The target is regulatory protein zeste from Homarus americanus, possibly just one domain of it.

Target sequence: MEGPPAKMRRPNFSEAEVYAIVTEVAKRKEMILGKLDSSRCTLQLKNHAWGEVLNAVNAVGRVTRNVTEIQRFSADLRVSVKKKAAQDKKYAGGTGKS

Starting minibinder: QSALELWEKLKKKAKKIMAKMKKIMKKNGPYNVNVDDIDADNFDDDDVDDDDLDILIDDDDDDEIKKTLKKVYRKIIKYIGVKLWRYAFYQ

The two are predicted to dock like this:
Amino acid sequence: MEGPPAKMRRPNFSEAEVYAIVTEVAKRKEMILGKLDSSRCTLQLKNHAWGEVLNAVNAVGRVTRNVTEIQRFSADLRVSVKKKAAQDKKYAGGTGKS
Amino acid sequence: QSALELWEKLKKKAKKIMAKMKKIMKKNGPYNVNVDDIDADNFDDDDVDDDDLDILIDDDDDDEIKKTLKKVYRKIIKYIGVKLWRYAFYQ
Repeated sequence: MEGPPAKMRRPNFSEAEVYAIVTEVAKRKEMILGKLDSSRCTLQLKNHAWGEVLNAVNAVGRVTRNVTEIQRFSADLRVSVKKKAAQDKKYAGGTGKS
Repeated sequence: QSALELWEKLKKKAKKIMAKMKKIMKKNGPYNVNVDDIDADNFDDDDVDDDDLDILIDDDDDDEIKKTLKKVYRKIIKYIGVKLWRYAFYQ
């Protein structure tokens, strides 16, 4: 149980950290983004996958990150990707032929 | 195209955006920049040169310019992160 740091500022994610987050999550997308079930994607496997992402981020970062802030940033990216994809479909005539 | 090749191109674009925003802030002041309205898809980078890419956030810059550039940086990093995410997950 760790107390908060004396300074509450958290620096922006660097380019290197963002690259690590996206690529390492993508490598483990079935465990991180998959639906939880007892045979394929358990909470233990998901937490382990996030631990590996955290290790990769901290290997390239100047500050030590916690898994919660990485998860939050990743979720924000995913939301933004879905929003942009919906906008692109609307303006590209959404009824496009497959 | 690999994820690394894409990322290097995105980083160059991010540096160009940052350099142009810094130039605008030095000319017109940081309060004339709306960070929420930055749209890299509509960004005009034709007038950015290599010298601007070397100086993104300078300790000698005005404090308000540095503060605003950090906000721009956060937005731009998220923008290129979104592009990389689409490549990595939807390819």

None of these binders has been made or tested, so all structures and binding effects are predictions.

Does substituting K15→R/N32→A in the binder help or harm binding?

Result: It is predicted to help. In helix 1, K15 makes no lasting contact, whereas R15 forms a salt bridge with target E15. Loop position 32 stays off the target either way, so the bridge is the likelier cause. This design becomes the parent sequence, the best so far, on which further substitutions are made.

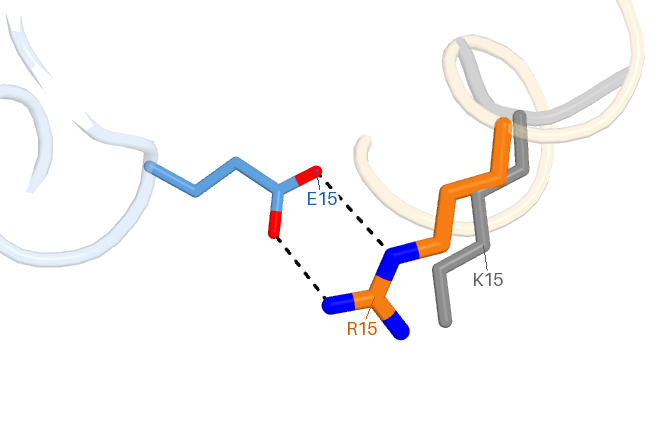
K15→R beside target E15, with the old side chain gray, the new one orange and target residues blue. In every panel, a dashed line is a polar contact in that particular model; some don't hold up in repeat predictions, and the text doesn't count them.

After W7→F/R74→K/R86→Y, does the binder attach better than before?

Result: No, it is predicted to attach about as before, and the parent sequence stays. In helix 1, the smaller F7 keeps target E15 and Y19 but loses V18. In helix 2, position 74 goes from hydrogen bonding with target N12 to resting against it. Y86 exchanges a salt bridge with target D88 for a hydrogen bond and adds packing on K84 and A85, perhaps offsetting the losses.

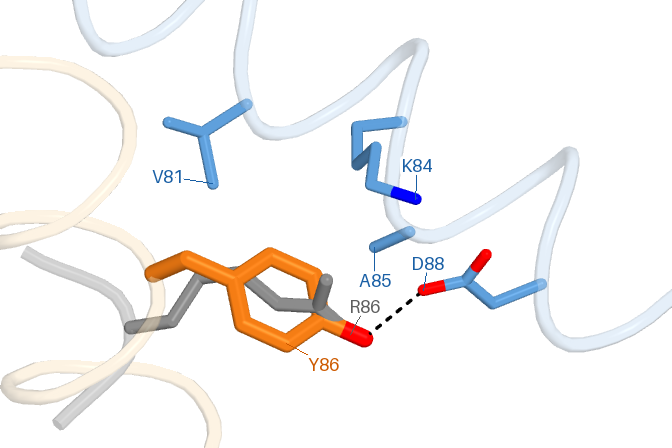
R86→Y with target V81, K84, A85 and D88.

Would you keep or drop A3→M/K78→F/V82→S?

Result: Keep it as the new parent sequence; predicted binding improves. M3 in helix 1 reaches target T23, where alanine only grazed Y19. In helix 2, K78 has polar bonds to target D76 and S80, while F78 packs against both and against the nonpolar F73 and L77. S82 loosens contact with target V81. Added nonpolar burial may explain the gain, though no substitution is isolated.

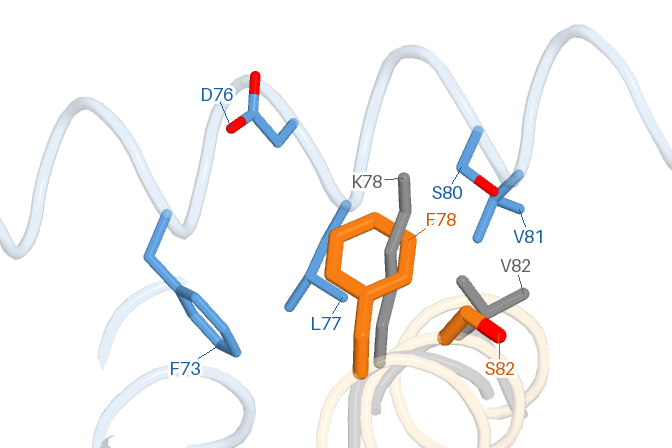
K78→F/V82→S with target F73, D76, L77, S80 and V81.

Does K11→V/K70→Y help or harm?

Result: Neither, by prediction, so it is set aside. V11 in helix 1 rests on target E15 as lysine does, suggesting the charge is dispensable. Y70 in helix 2 retains the backbone hydrogen bond to target N12 and adds nothing.

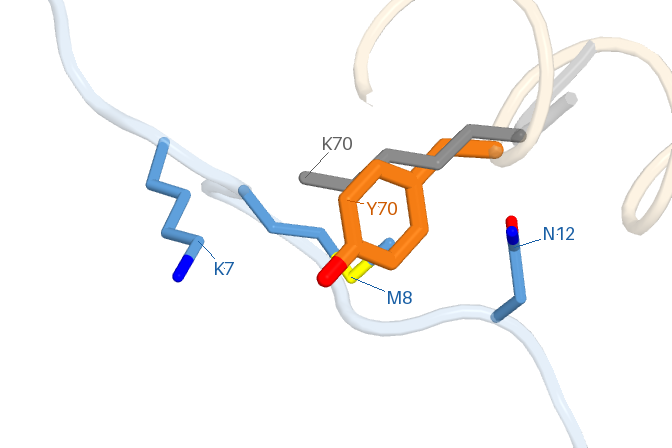
K70→Y with target K7, M8 and N12.

Is attachment stronger after I77→Y/F78→Q in helix 2?

Result: No, modelled binding is much the same, and the parent sequence stands. Y77 gains a hydrogen bond to target E15 but gives up isoleucine's packing on S14 and V18. Of the patch that F78 covers, Q78 touches only target L77. Either the new bond compensates or the ring at 78 is not essential.

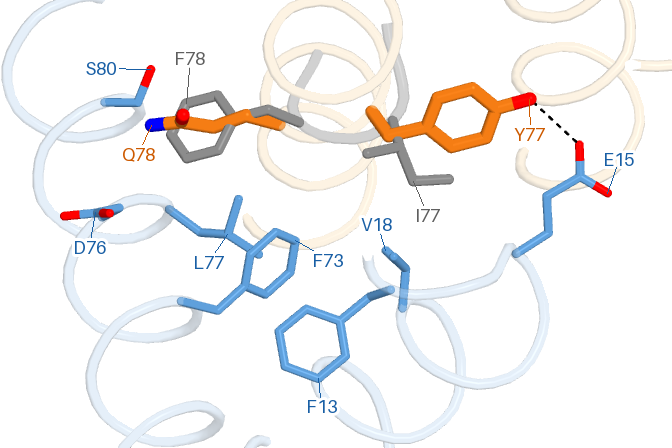
I77→Y/F78→Q with target F13, E15, V18, F73, D76, L77 and S80.

Is W7→F/K67→D/R86→Y one to keep?

Result: Either way, predicted binding doesn't shift, so the parent sequence remains. F7 again loses target V18, and Y86 again trades the salt bridge with target D88 for a hydrogen bond and wider packing. Position 67 in helix 2 has no stable contact with either charge, which probably explains why the reversal is tolerated.

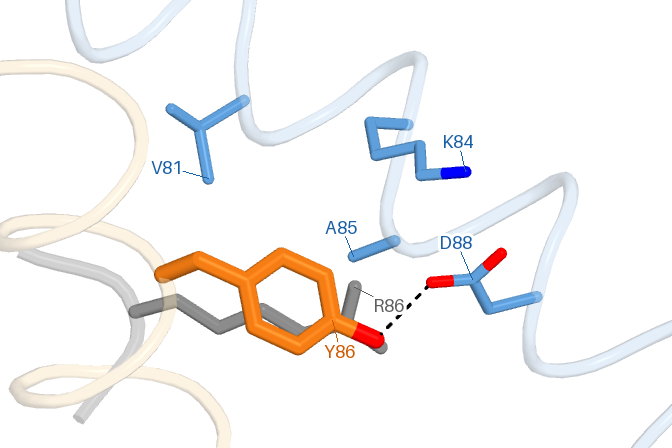
R86→Y near target V81, K84, A85 and D88.

Does L4→P/K70→Y/R74→K help binding or harm it?

Result: Neither, really, in the prediction, and it is not carried forward. Position 4, early in helix 1, only brushes target Y19 as leucine or proline. Y70 and K74 reproduce the existing contacts with target N12. Binder R15 loses its salt bridge while binder Y73 gains a hydrogen bond to target E15, possibly an even exchange.

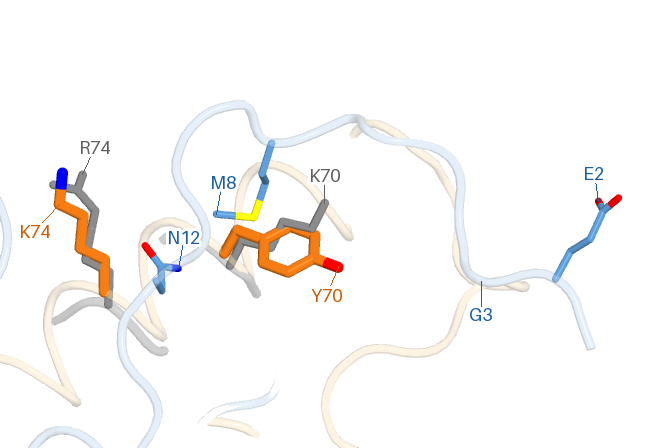
K70→Y/R74→K with target E2, G3, M8 and N12.

Does the binder hold on better with K11→V/K67→D/R86→Y?

Result: No, computed binding is about level, leaving the parent sequence in place. V11 still leans on target E15, D67 remains free, and Y86 packs on target V81, K84 and A85 while hydrogen bonding to D88. Tyrosine, with its ring and hydroxyl, seems a fair replacement for arginine on this mixed surface.

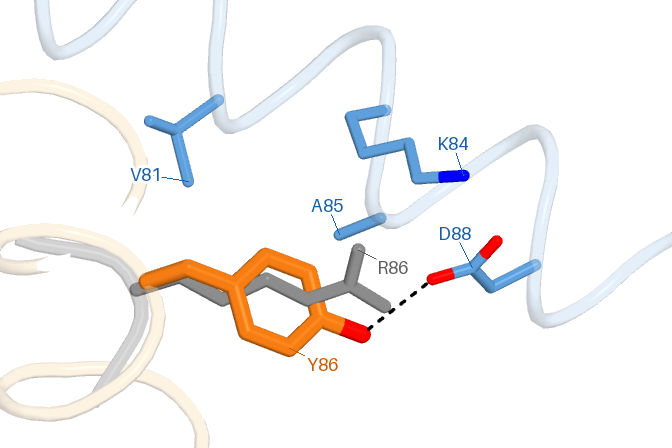
R86→Y alongside target V81, K84, A85 and D88.

Would you keep R74→M/I77→M, both in helix 2?

Result: It makes little predicted difference, so the parent sequence is retained. M74 scarcely reaches target N12, which arginine lies against. M77 keeps target E15 but loses S14 and V18. These contacts look individually expendable, at least with flexible, uncharged replacements.

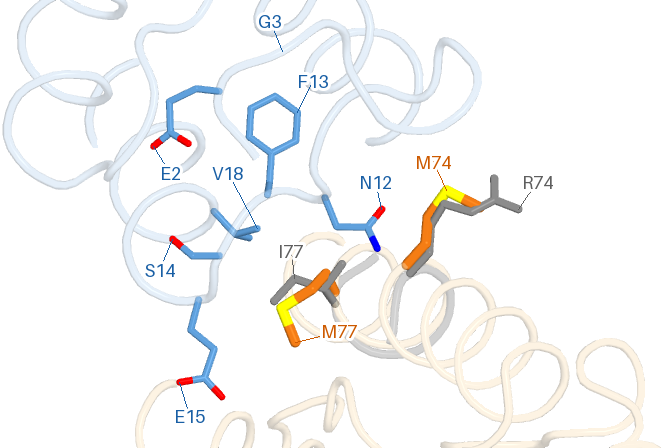
R74→M/I77→M with target N12, F13, S14, E15 and V18.

Does R74→E/I77→L/L84→R help or harm?

Result: It harms predicted binding severely and is discarded. The model cannot place this binder reliably, so its contacts are unknown. In the parent sequence, these helix 2 residues meet target N12 (R74), S14, E15 and V18 (I77), and Y19 and V22 (L84). A charge against that last, hydrophobic patch is a plausible cause, as is the charge reversal at 74.

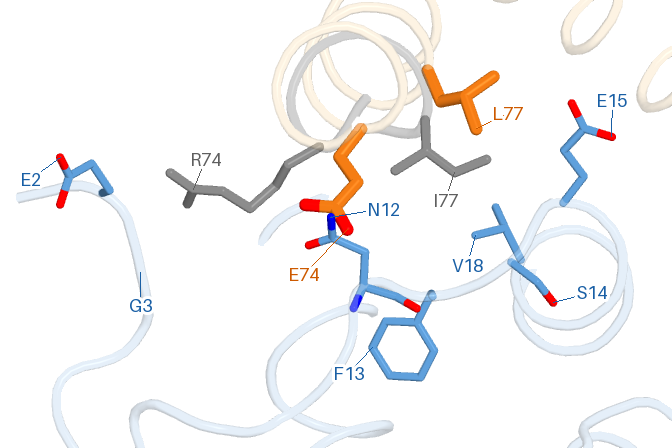
R74→E/I77→L, laid onto the parent sequence's pose, with target N12, F13, S14, E15 and V18.

After R15→Y/G81→P, does the binder attach better?

Result: No, it is predicted to attach far less well, and is rejected. Y15 reduces the salt bridge with target E15 to a hydrogen bond, though binder K11 takes up a bridge. P81 presses on target V18 and L77, which glycine only skims. Proline lacks the backbone NH that a helix needs and may distort helix 2, which would explain why binder K70 and Y73 let go of target N12.

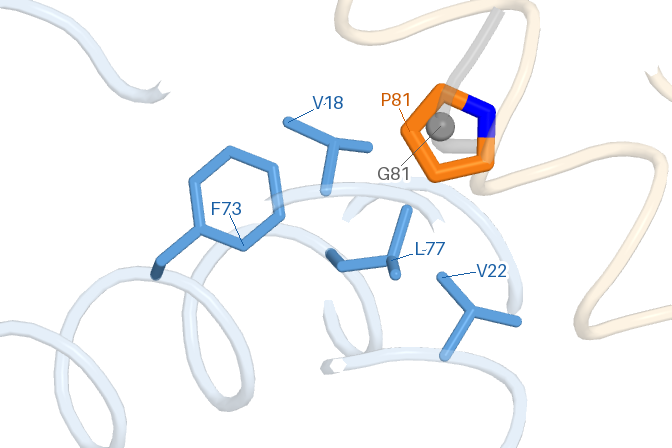
G81→P with target V18, V22, F73 and L77.

Should K71→R/F89→D be kept or dropped?

Result: Drop it; predicted binding suffers. Position 71 in helix 2 makes no persistent contact before or after. Near that helix's end, F89 lies on target V25, A26, K29 and L33, whereas D89 offers only a salt bridge to K29. An exposed ion pair probably cannot repay the lost hydrophobic packing.

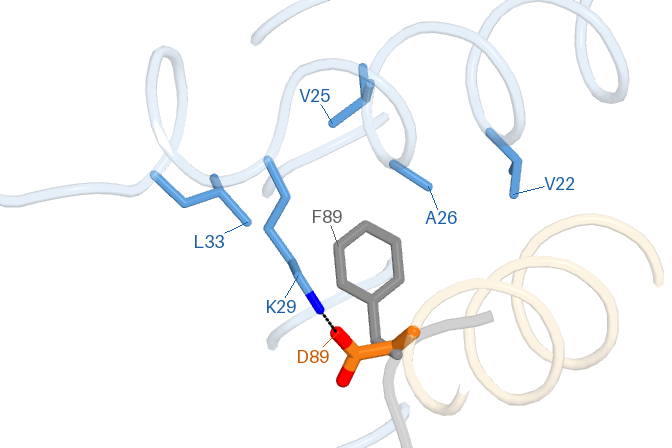
F89→D with target V22, V25, A26, K29 and L33.

Does A88→V/Y90→T, at the end of helix 2, help or harm?

Result: Neither, as modelled, and the parent sequence is unchanged. V88 settles on target V22, which alanine hardly touches, while the shorter T90 loses tyrosine's contact with target V81. The small gain and loss may cancel.

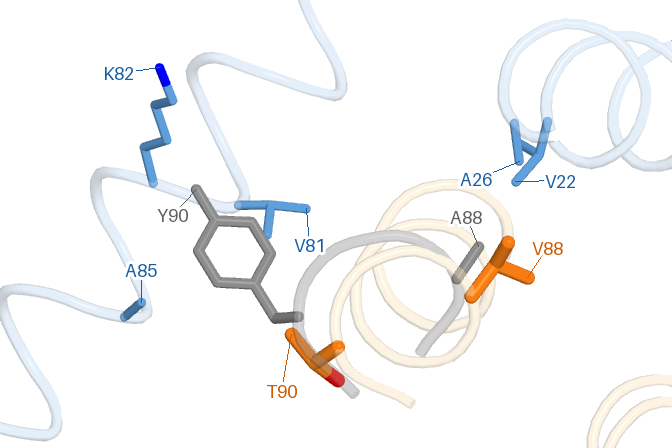
A88→V/Y90→T with target V22, A26, V81, K82 and A85.

Is the binder's grip better after K70→S/R74→H?

Result: No, it is predicted to be weaker, so the design is dropped. H74 adds a hydrogen bond to target N12, but S70 loses the backbone bond to that residue. Binder Y73 also comes away from target N12 and the F13 and E15 backbone. This stretch of helix 2 appears to hold the target's loop less well overall.

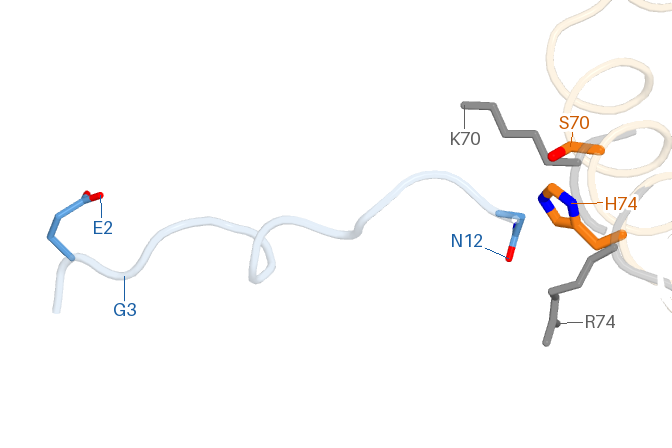
K70→S/R74→H with target E2, G3 and N12.

Would you keep or drop K70→R/F78→L/L84→D?

Result: Drop it; predicted binding falls sharply, and no trustworthy arrangement emerges. The substitutions replace the residues bonded to target N12 (K70), covering target F73 and L77 (F78), and packed on target Y19 and V22 (L84). As with arginine earlier, a charge at 84 is the main suspect, though its effect is not separated from the others.

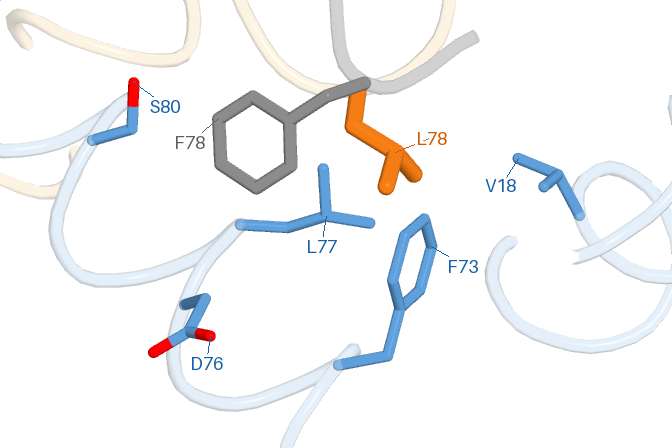
F78→L, laid onto the parent sequence's pose, with target V18, F73, D76, L77 and S80.

Does K11→H/L84→W/R86→W help or harm?

Result: It harms predicted binding greatly and is not kept. H11 adds a hydrogen bond to target E15, and W84 keeps target Y19 and V22 while bonding to T23. W86, however, loses target A85 and the D88 salt bridge, and binder M3, W7 and R15 each shed a contact. Tryptophan at 84 may be too bulky, displacing helix 1, and the lost bridges could also contribute.

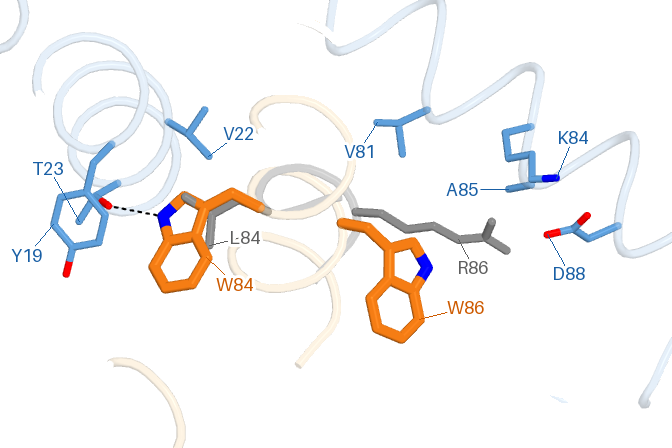
L84→W/R86→W with target Y19, V22, T23, V81, K84, A85 and D88.

Does the binder attach better after L4→P/K70→Y/Y73→N?

Result: Yes, it is predicted to attach better, and it becomes the parent sequence. P4 still just grazes target Y19. In helix 2, N73 hydrogen bonds to target N12, replacing tyrosine's packing there and its bonds to the F13 and E15 backbone. Y70 keeps its backbone bond to target N12, now also packs and hydrogen bonds with it, and bonds to the target R10 backbone. Since Y70 brings no gain in earlier designs that retain Y73, the smaller asparagine may let the loop settle against it.

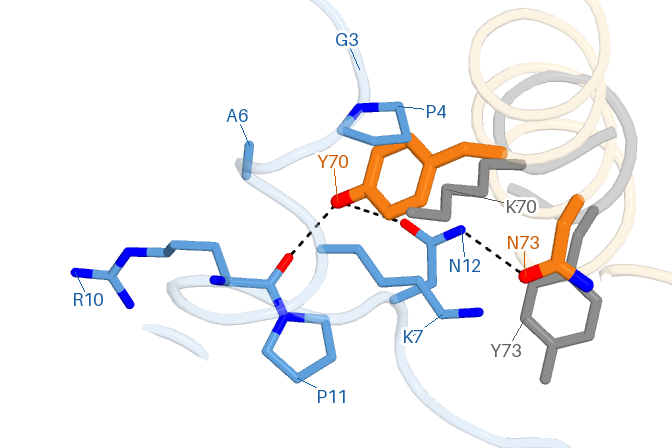
K70→Y/Y73→N with target R10, P11 and N12.

This design is the best overall, with a confidently modelled interface and far better predicted binding than the start. It carries A3→M/L4→P/K15→R/N32→A/K70→Y/Y73→N/K78→F/V82→S.

Final sequence: QSMPELWEKLKKKARKIMAKMKKIMKKNGPYAVNVDDIDADNFDDDDVDDDDLDILIDDDDDDEIKKTLYKVNRKIIFYIGSKLWRYAFYQ

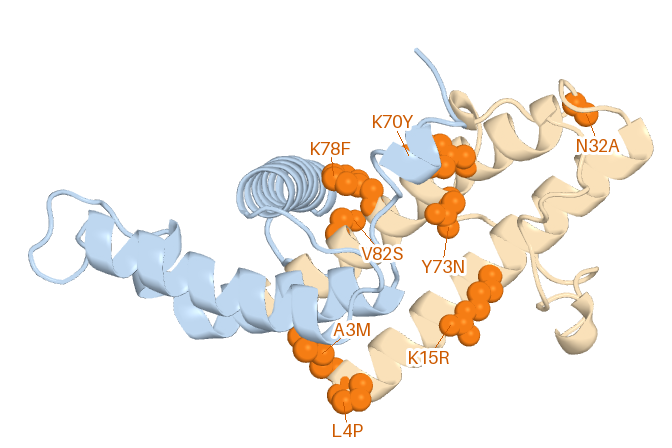
The final complex, with the target pale blue, the binder pale orange and side chains that differ from the start as orange spheres.

The predictions favor a hydrophobic core along binder helix 2. That means a medium-sized nonpolar residue at 84 for target Y19 and V22, and aromatic rings at 85 and 89 for the surface formed by target V22, V25, L33, L77 and V81, although W85 is never varied. F78 suits target F73 and L77 but appears replaceable, as does binder W7 against target E15, V18 and Y19.

Around that core, they favor polar partners: binder Y70 with N73 for the target's R10 to N12 loop, R15 for target E15, D41 (also never varied) for target K84, and arginine or tyrosine at 86 for target D88. Judging from combined substitutions, they disfavor charge or great bulk at binder position 84, proline at 81, aspartate at 89, and serine at 70 paired with histidine at 74.